Mutating a minibinder against a Pseudoalteromonas LytTR-type protein

The starting design is an 87-residue helical minibinder that sits with its first and third helices against an HTH LytTR-type domain-containing protein from Pseudoalteromonas. All structures and binding outcomes here are computational estimates, and none has been measured.

Target sequence: MLDEHKEREQPTKIKISHAGKTDFISCEEICFCKGARDYVELVINNRGSVLHHNSLSELESTLPATFLRVHRSYIVNTQFITSLSRSASGTGILHLSTGDEVPVSRRIMPKVRDALG

Starting binder sequence: SNPELEKEIKKEYKELNKKEEEFEKLLDKYPPKDAKKILRLGRKIMRSFRKLAKLEGTDEKELSKEFEEDLEDAREIIRRHEELENQ

A model of the two together, with the target as the first chain:
């Protein structure tokens, strides 16, 4: 069995496991990920969400470079970002094309602003 | 404004950011391994927000709002893990 994805391409799908079920989800369909204790909720464009037994840190290392960790509890797919709102305290809110809002922590805001240009 | 005060504020934010990063790293793993250290660090971070609010003349509650939510989440994670270990 050849492992052609290892050397040339970022993954286009990821394996999702929860409650004994296994699914493969196209990364480009994932809008954002929300972490909770021992699982992550992946919000899928036009389909609601699926649960994945993993940590955000492990998922962050697996997802393509279009995904950005923006908060302790959130990873966002930058392809869905439409705008960034900033507060006086230095926190932010990312507005997604889906109508969802994803928080950006104060400490991470400079990195997010640099990534969005 | 006062350059010396601005320098002190910048230094305090730098120290706060380091504490927040450590706090997040300790919670990045489930189950949490050192609940007492996590909670102690949370209190230190809250004190840092209080000091910064005084230095800047800003509202502590607004400044620390995000972290207060993170700290409450951390308490719930720790509490639920301790319950599971007692089952």
């Amino acid at each position: 069995m050849l492992d052609e994805h290892k050397e040339r391409e970022q993954p286009t799908k990821i394996k999702i496991s929860h409650a004994g079920k296994t699914d493969f989800i196209s990364c480009e369909e994932i809008c954002f990920c929300k972490g909770a204790r021992d699982y992550v909720e992946l919000v899928i464009n036009n389909r609601g969400s699926v649960l994945h037994h993993n940590s955000l840190s492990e998922l962050e290392s697996t997802l393509p470079a279009t995904f950005l960790r923006v908060h302790r509890s959130y990873i966002v797919n930058t392809q869905f970002i439409t705008s960034l709102s900033r507060s006086a305290s230095g926190t932010g809110i990312l507005h997604l094309s889906t109508g969802d809002e994803v928080p950006v922590s104060r400490r991470i805001m400079p990195k997010v602003r640099d990534a969005l240009g | 404004s006062n350059p010396e005060l601005e320098k002190e504020i910048k230094k305090e934010y730098k120290e706060l950011n380091k504490k927040e990063e450590e706090f997040e790293k300790l919670l990045d793993k489930y189950p949490p391994k050192d609940a007492k250290k996590i909670l102690r660090l949370g209190r230190k971070i809250m004190r840092s927000f209080r000091k910064l609010a005084k230095l800047e003349g800003t509202d502590e509650k607004e400044l620390s709002k995000e972290f207060e939510e993170d700290l409450e989440d951390a308490r719930e994670i720790i509490r639920r893990h301790e319950e599971l270990e007692n089952q």

The target site is rich in arginine. On binder helix 1, Tyr13, Asn17 and Glu20 surround target Arg106, Glu21 and Glu24 meet target Arg107, and Asp28 reaches target Ser57 and Arg69. The binder's loop residue Tyr30 rests against target Arg37 and Asp38. On helix 3, Glu66 hydrogen-bonds to the backbone of target Arg106, Asp70 and Asp73 pair with target Arg72, and Arg80 lies near target Arg37. Every mutation is in the binder, and each variant is compared with the parent, the best design so far.

Binding-wise, the D73I variant is predicted to be severely impaired. Binder Asp73 forms a salt bridge with target Arg72, which isoleucine cannot do, and the variant has no reliable placement on the target. A hydrophobic group probably suits this charged spot poorly.

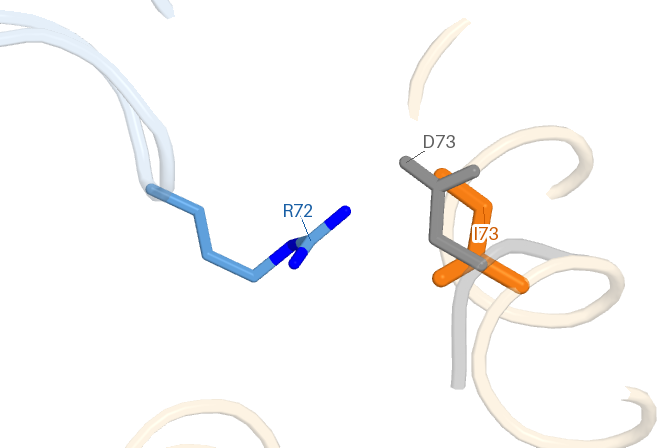
D73I beside target Arg72, with the old side chain gray, the new one orange and target residues blue. Dashes in these pictures mark polar contacts in a single prediction; the text follows the consensus of the predictions, so the two can differ.

Provided E24W is present, the binder's hold on the target is expected to loosen. Tryptophan spreads across target His71, Arg72, Ser105, Arg107 and Ile108 but gives up the glutamate's salt bridge to Arg107. The wider contact apparently does not repay the lost charge pairing.

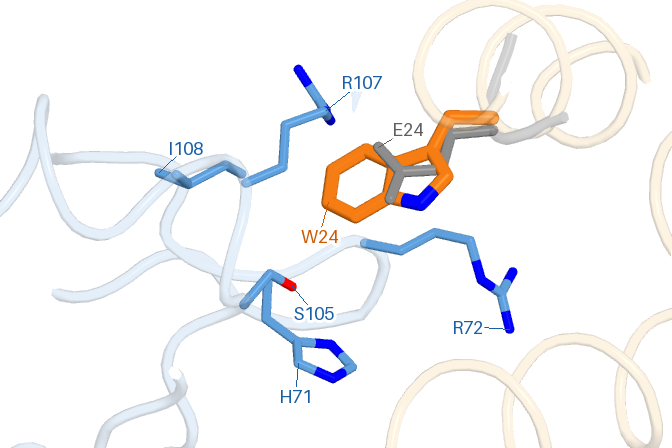
E24W with target His71, Arg72, Ser105, Arg107 and Ile108.

Here is what R80Y does to this binder: it keeps predicted affinity about the same. Tyrosine removes a positive charge beside target Arg37, lies against Arg37 and Asp38, and hydrogen-bonds to the latter. Binder Leu27, Asp28 and Ile77 also gain contacts. These changes look favorable and do not explain the flat result. The parent stays.

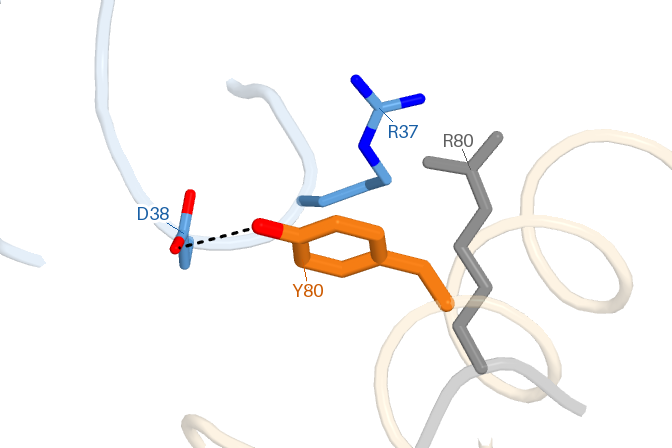
R80Y with target Arg37 and Asp38.

L16N+L63I+E66Q greatly weakens modelled binding to the target. In the parent, Leu16 grazes target Arg106, Leu63 touches target Ser89, and Glu66 fits against target Thr91 and Ser105 while bonding to the Arg106 backbone. The variant yields no trustworthy complex, so the loss cannot be traced to one mutation.

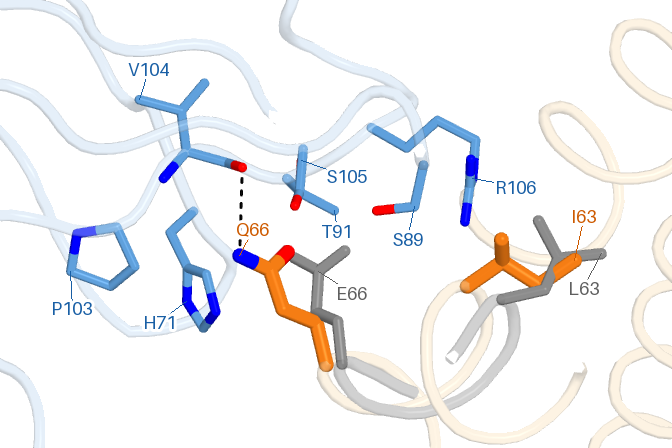
E66Q and L63I near target Ser89, Thr91, Ser105 and Arg106.

Computed affinity following Y13E+N17F+E21Q turns out far lower. The three original helix 1 side chains cover target Arg106 and Arg107, with binder Asn17 supplying a hydrogen bond that phenylalanine cannot make. The variant's position is uncertain, plausibly because so much of this patch changes at once.

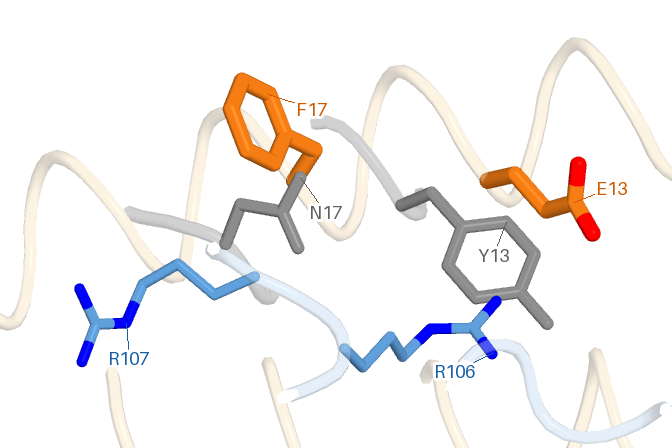
N17F and Y13E with target Arg106 and Arg107.

For L16H+F49M, the predicted consequence is that binding worsens sharply. Binder Leu16 and Phe49 only brush target Arg106, so their contacts do not explain why no dependable complex emerges. These hydrophobic residues may help hold helices 1 and 2 together.

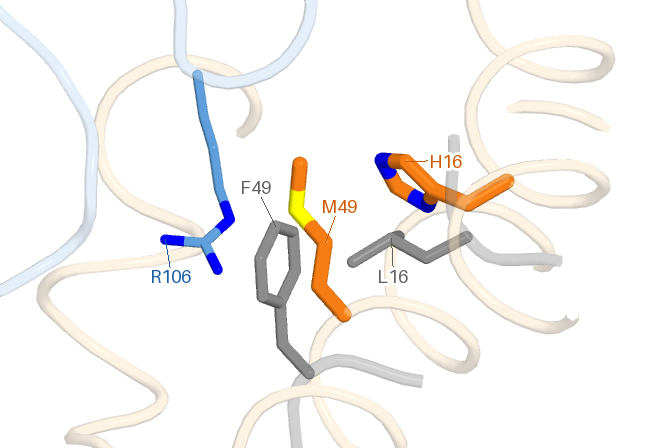
L16H and F49M with target Arg106.

In terms of modelled binding, the Y30K variant is impaired. The loop tyrosine lies against target Arg37 and Asp38, whereas lysine hardly reaches Arg37. Losing the ring's flat surface is a likely cause, and a positive charge near arginine may add to the cost.

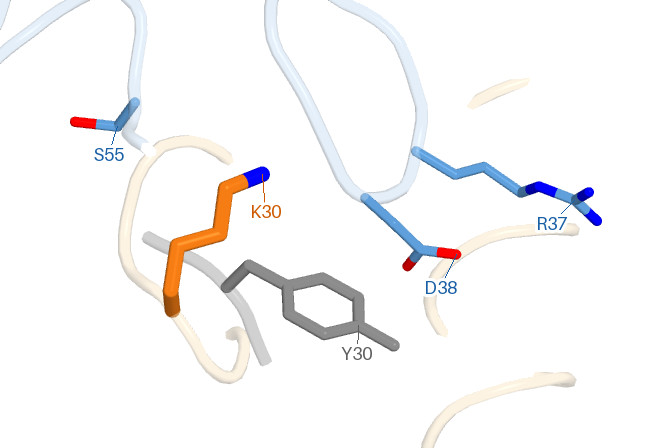
Y30K with target Arg37, Asp38 and Ser55.

With N17D+D70N+L84A present, the binder's grip is expected to stay about the same. Binder Asp17 turns a hydrogen bond to target Arg106 into a salt bridge, while binder Asn70 still touches target Arg72 but loses the charge pairing. Position 84 has no lasting target contact either way. The changes may cancel or may each be small, and none is kept.

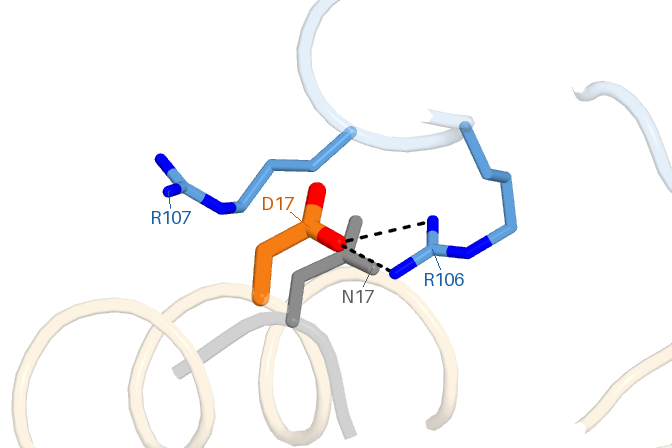
N17D with target Arg106 and Arg107.

Here is what E24D+F49Y does: it raises predicted affinity. The shorter acid at binder position 24 keeps the salt bridge to target Arg107 and adds one to target Arg72. On helix 2, Tyr49 hydrogen-bonds to target Arg106, which phenylalanine only skimmed. Either new polar contact could be responsible, and both mutations enter the parent.

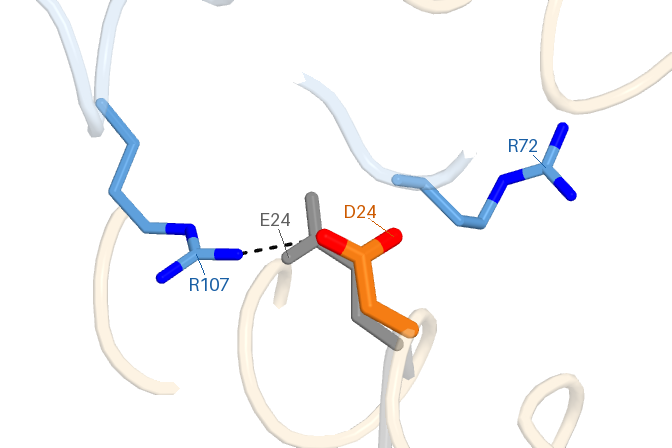
E24D with target Arg72 and Arg107.

N17Y+D28S+E66Q is predicted to weaken binding drastically. It alters three polar attachments of the parent: Asn17 to target Arg106, Asp28 to target Ser57 and Arg69, and Glu66 to target Ser105 and the Arg106 backbone. No convincing bound arrangement remains. Removing two acids opposite a basic surface may contribute.

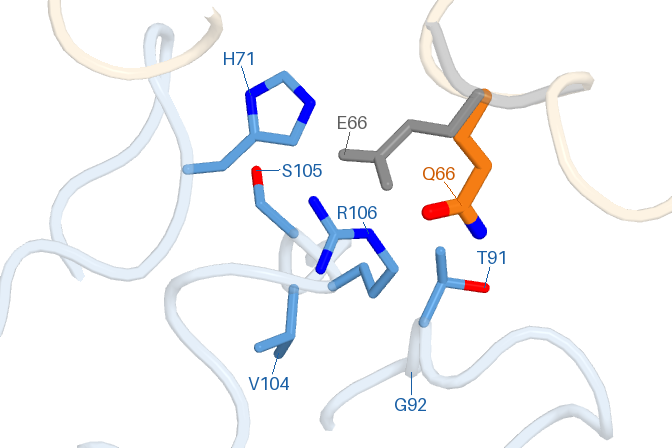
E66Q, with the variant laid onto the parent's pose, near target Thr91, Ser105 and Arg106.

Modelled affinity following N17D+E76D turns out essentially unchanged. Binder Asp17 again forms a salt bridge with target Arg106, and neither acid at binder position 76 steadily touches the target. Asparagine's hydrogen bond seems to serve as well as the charge pair, and the parent stays.

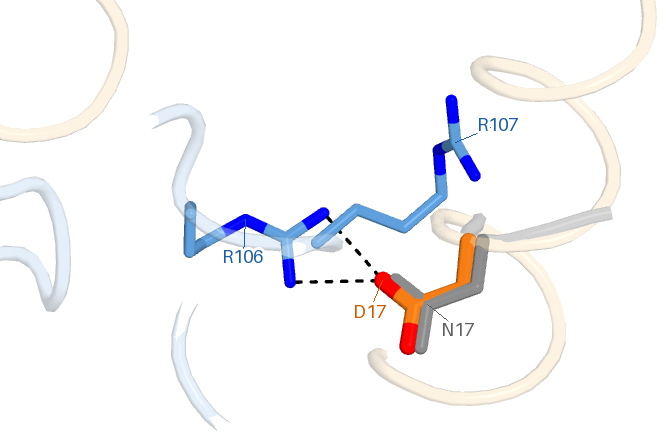
N17D beside target Arg106 and Arg107.

For N17D+R80Y, the computed consequence is that binding roughly holds. Binder Asp17 pairs with target Arg106, and Tyr80 touches target Arg37 without the former charge repulsion. However, binder Asp24 loses its bridge to target Arg72, which may offset these gains. Neither mutation is kept.

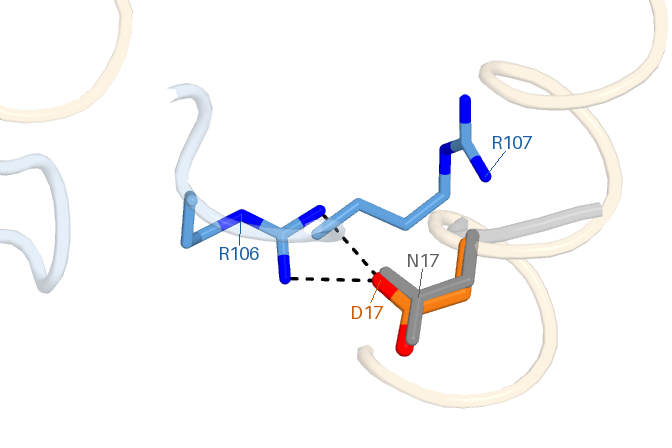
N17D near target Arg106 and Arg107.

Binding-wise, the Y30W+E66V variant is heavily impaired in the prediction. Tryptophan enlarges the ring that meets target Arg37 and Asp38, and valine cannot reproduce the glutamate's hydrogen bonds to target Ser105 and Arg106. The binder cannot be placed reliably. Every variant so far that replaces its Glu66 fares very poorly, though always alongside other mutations.

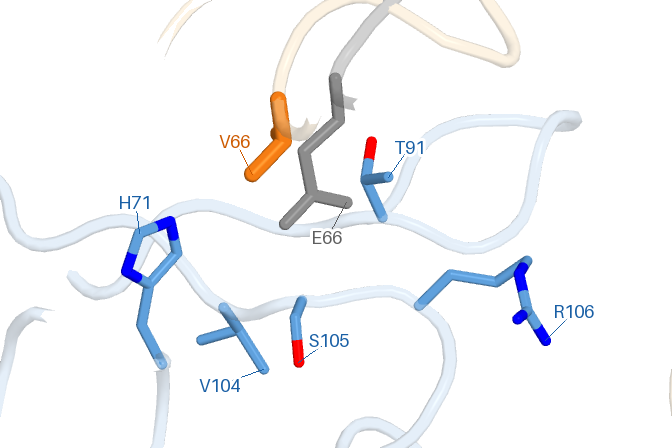
E66V with target His71, Thr91, Val104, Ser105 and Arg106.

Provided N17D+E76D+R80Y is present, the modelled hold on the target stays about level. Binder Asp17 bridges to target Arg106, Asp76 now bridges to target Arg37, and Tyr80 hydrogen-bonds to target Asp38. Meanwhile, the binder loses the bridge from Asp24 to target Arg72, the contact of Tyr30 with target Arg37, and the bond from Glu66 to the target backbone. Gains and losses appear to balance, and the parent stays.

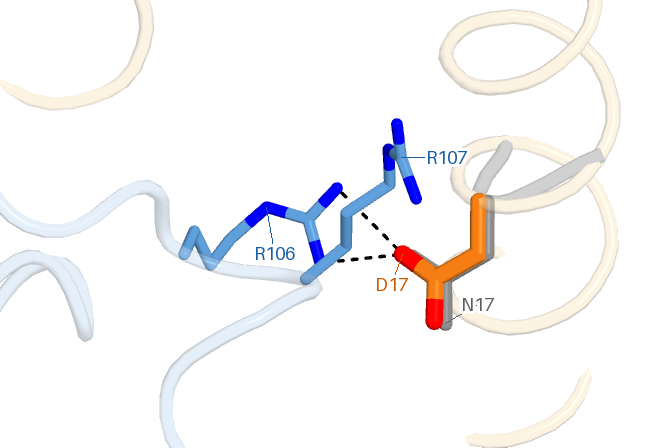
N17D shown with target Arg106 and Arg107.

Here is what D70N+E76D+R80Y does to the binder: it raises computed affinity. Binder Asp76 gains a salt bridge to target Arg37, while Tyr80 lies against target Arg37 and Asp38 and hydrogen-bonds to the latter. Binder positions 70 and 73 lose their bridges to target Arg72, although Asn70 touches it. Binder Asp28 trades its hydrogen bond to target Ser57 for simple contact, and Tyr30 leaves target Arg37.

Better charge matching around target Arg37 plausibly helps, but E76D+R80Y brought no gain alongside N17D, and D70N brought none in its earlier grouping. The benefit may therefore depend on the combination, and all three mutations are carried forward.

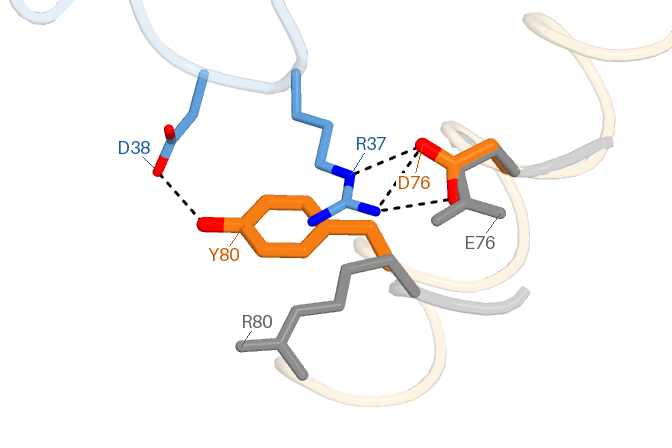
R80Y and E76D with target Arg37 and Asp38, the earlier binder laid onto the variant's pose.

L16Y+D28L+Y30V greatly weakens predicted binding. In the parent, Leu16 touches target Arg106, Asp28 bridges to target Arg69 and Arg72, and Tyr30 rests on target Asp38. The variant has no credible docked position. Replacing a doubly paired acid with leucine is a plausible cause, though the other two mutations may share in it.

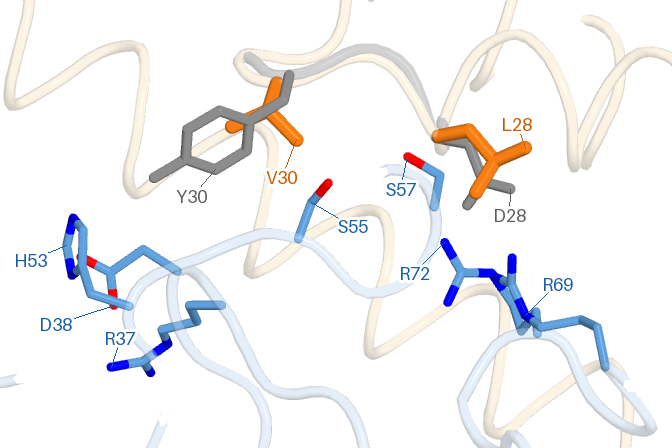
D28L and Y30V, with the variant laid onto the parent's pose, near target Arg37, Asp38, Ser57, Arg69 and Arg72.

Predicted affinity following F67P turns out higher. Neither phenylalanine nor proline at this helix 3 position keeps contact with the target, so direct contacts do not explain the gain. Proline usually disrupts or bends a helix, and here it might adjust how neighboring binder residues such as Glu66 are presented. The mutation joins the parent.

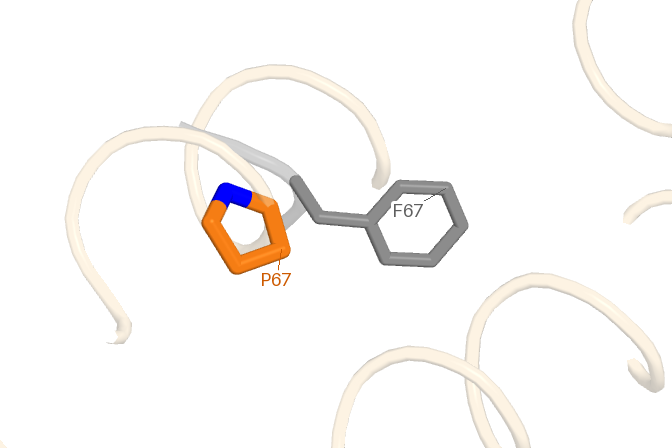
F67P, with no target residue close enough to be drawn.

For L16A+I38V, the modelled consequence is that binding holds about steady. Binder Ala16 gives up a marginal contact with target Arg106, binder position 38 on helix 2 has no persistent target contact before or after, and binder His81 gains a hydrogen bond to the backbone of target Arg37. The smaller side chains seem tolerated but are not kept.

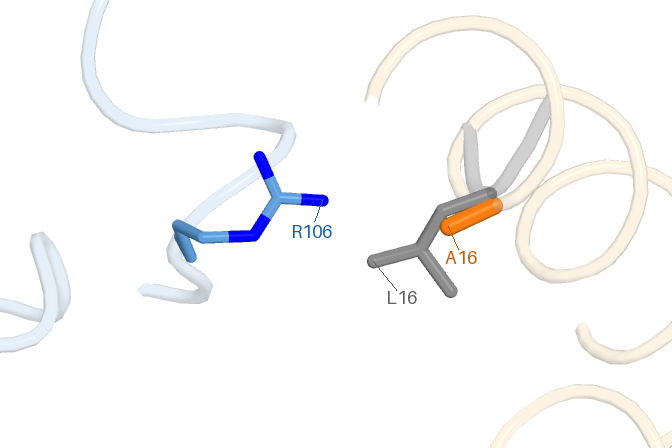
L16A with target Arg106.

The best design overall carries E24D+F49Y+F67P+D70N+E76D+R80Y. Its predicted binding is far better than that of the starting design, and its interface is modelled with confidence.

Final binder sequence: SNPELEKEIKKEYKELNKKEEEFDKLLDKYPPKDAKKILRLGRKIMRSYRKLAKLEGTDEKELSKEPEENLEDARDIIRYHEELENQ

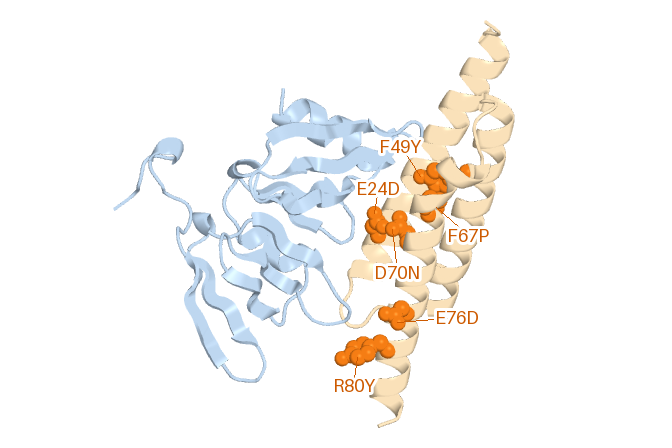
The whole final complex, with the target pale blue, the binder pale orange and the side chains that differ from the start as orange spheres.

Against this target, the predictions favor a binder that meets the arginines with well-placed acids and tyrosines. Target Arg106 is held by binder Tyr13, Asn17, Glu20 and Tyr49, with aspartate an apparently even substitute at position 17. Binder Glu66 hydrogen-bonds to that arginine's backbone and to target Ser105. Short acids serve the other arginines: binder Asp24 pairs with target Arg107, Asp28 with target Arg69, Asp76 with target Arg37, and Asp73, in the final model, once again with target Arg72. Binder Tyr30 and Tyr80 supply aromatic surface at the target loop bearing Arg37 and Asp38, while binder Leu27 and Leu63 add nonpolar contact with target Arg72 and Ser89, respectively.

The predictions disfavor trading the acids at binder positions 24 and 73 for hydrophobic bulk, or the ring at 30 for lysine. Less directly, combined mutations argue against replacing binder Asp28 or Glu66, remaking the Tyr13, Asn17 and Glu21 patch at once, or pairing L16H with F49M. Extra salt bridges do not automatically improve predicted binding: the best design has a neutral asparagine at position 70, and it owes one gain to a proline at 67 that makes no steady contact with the target.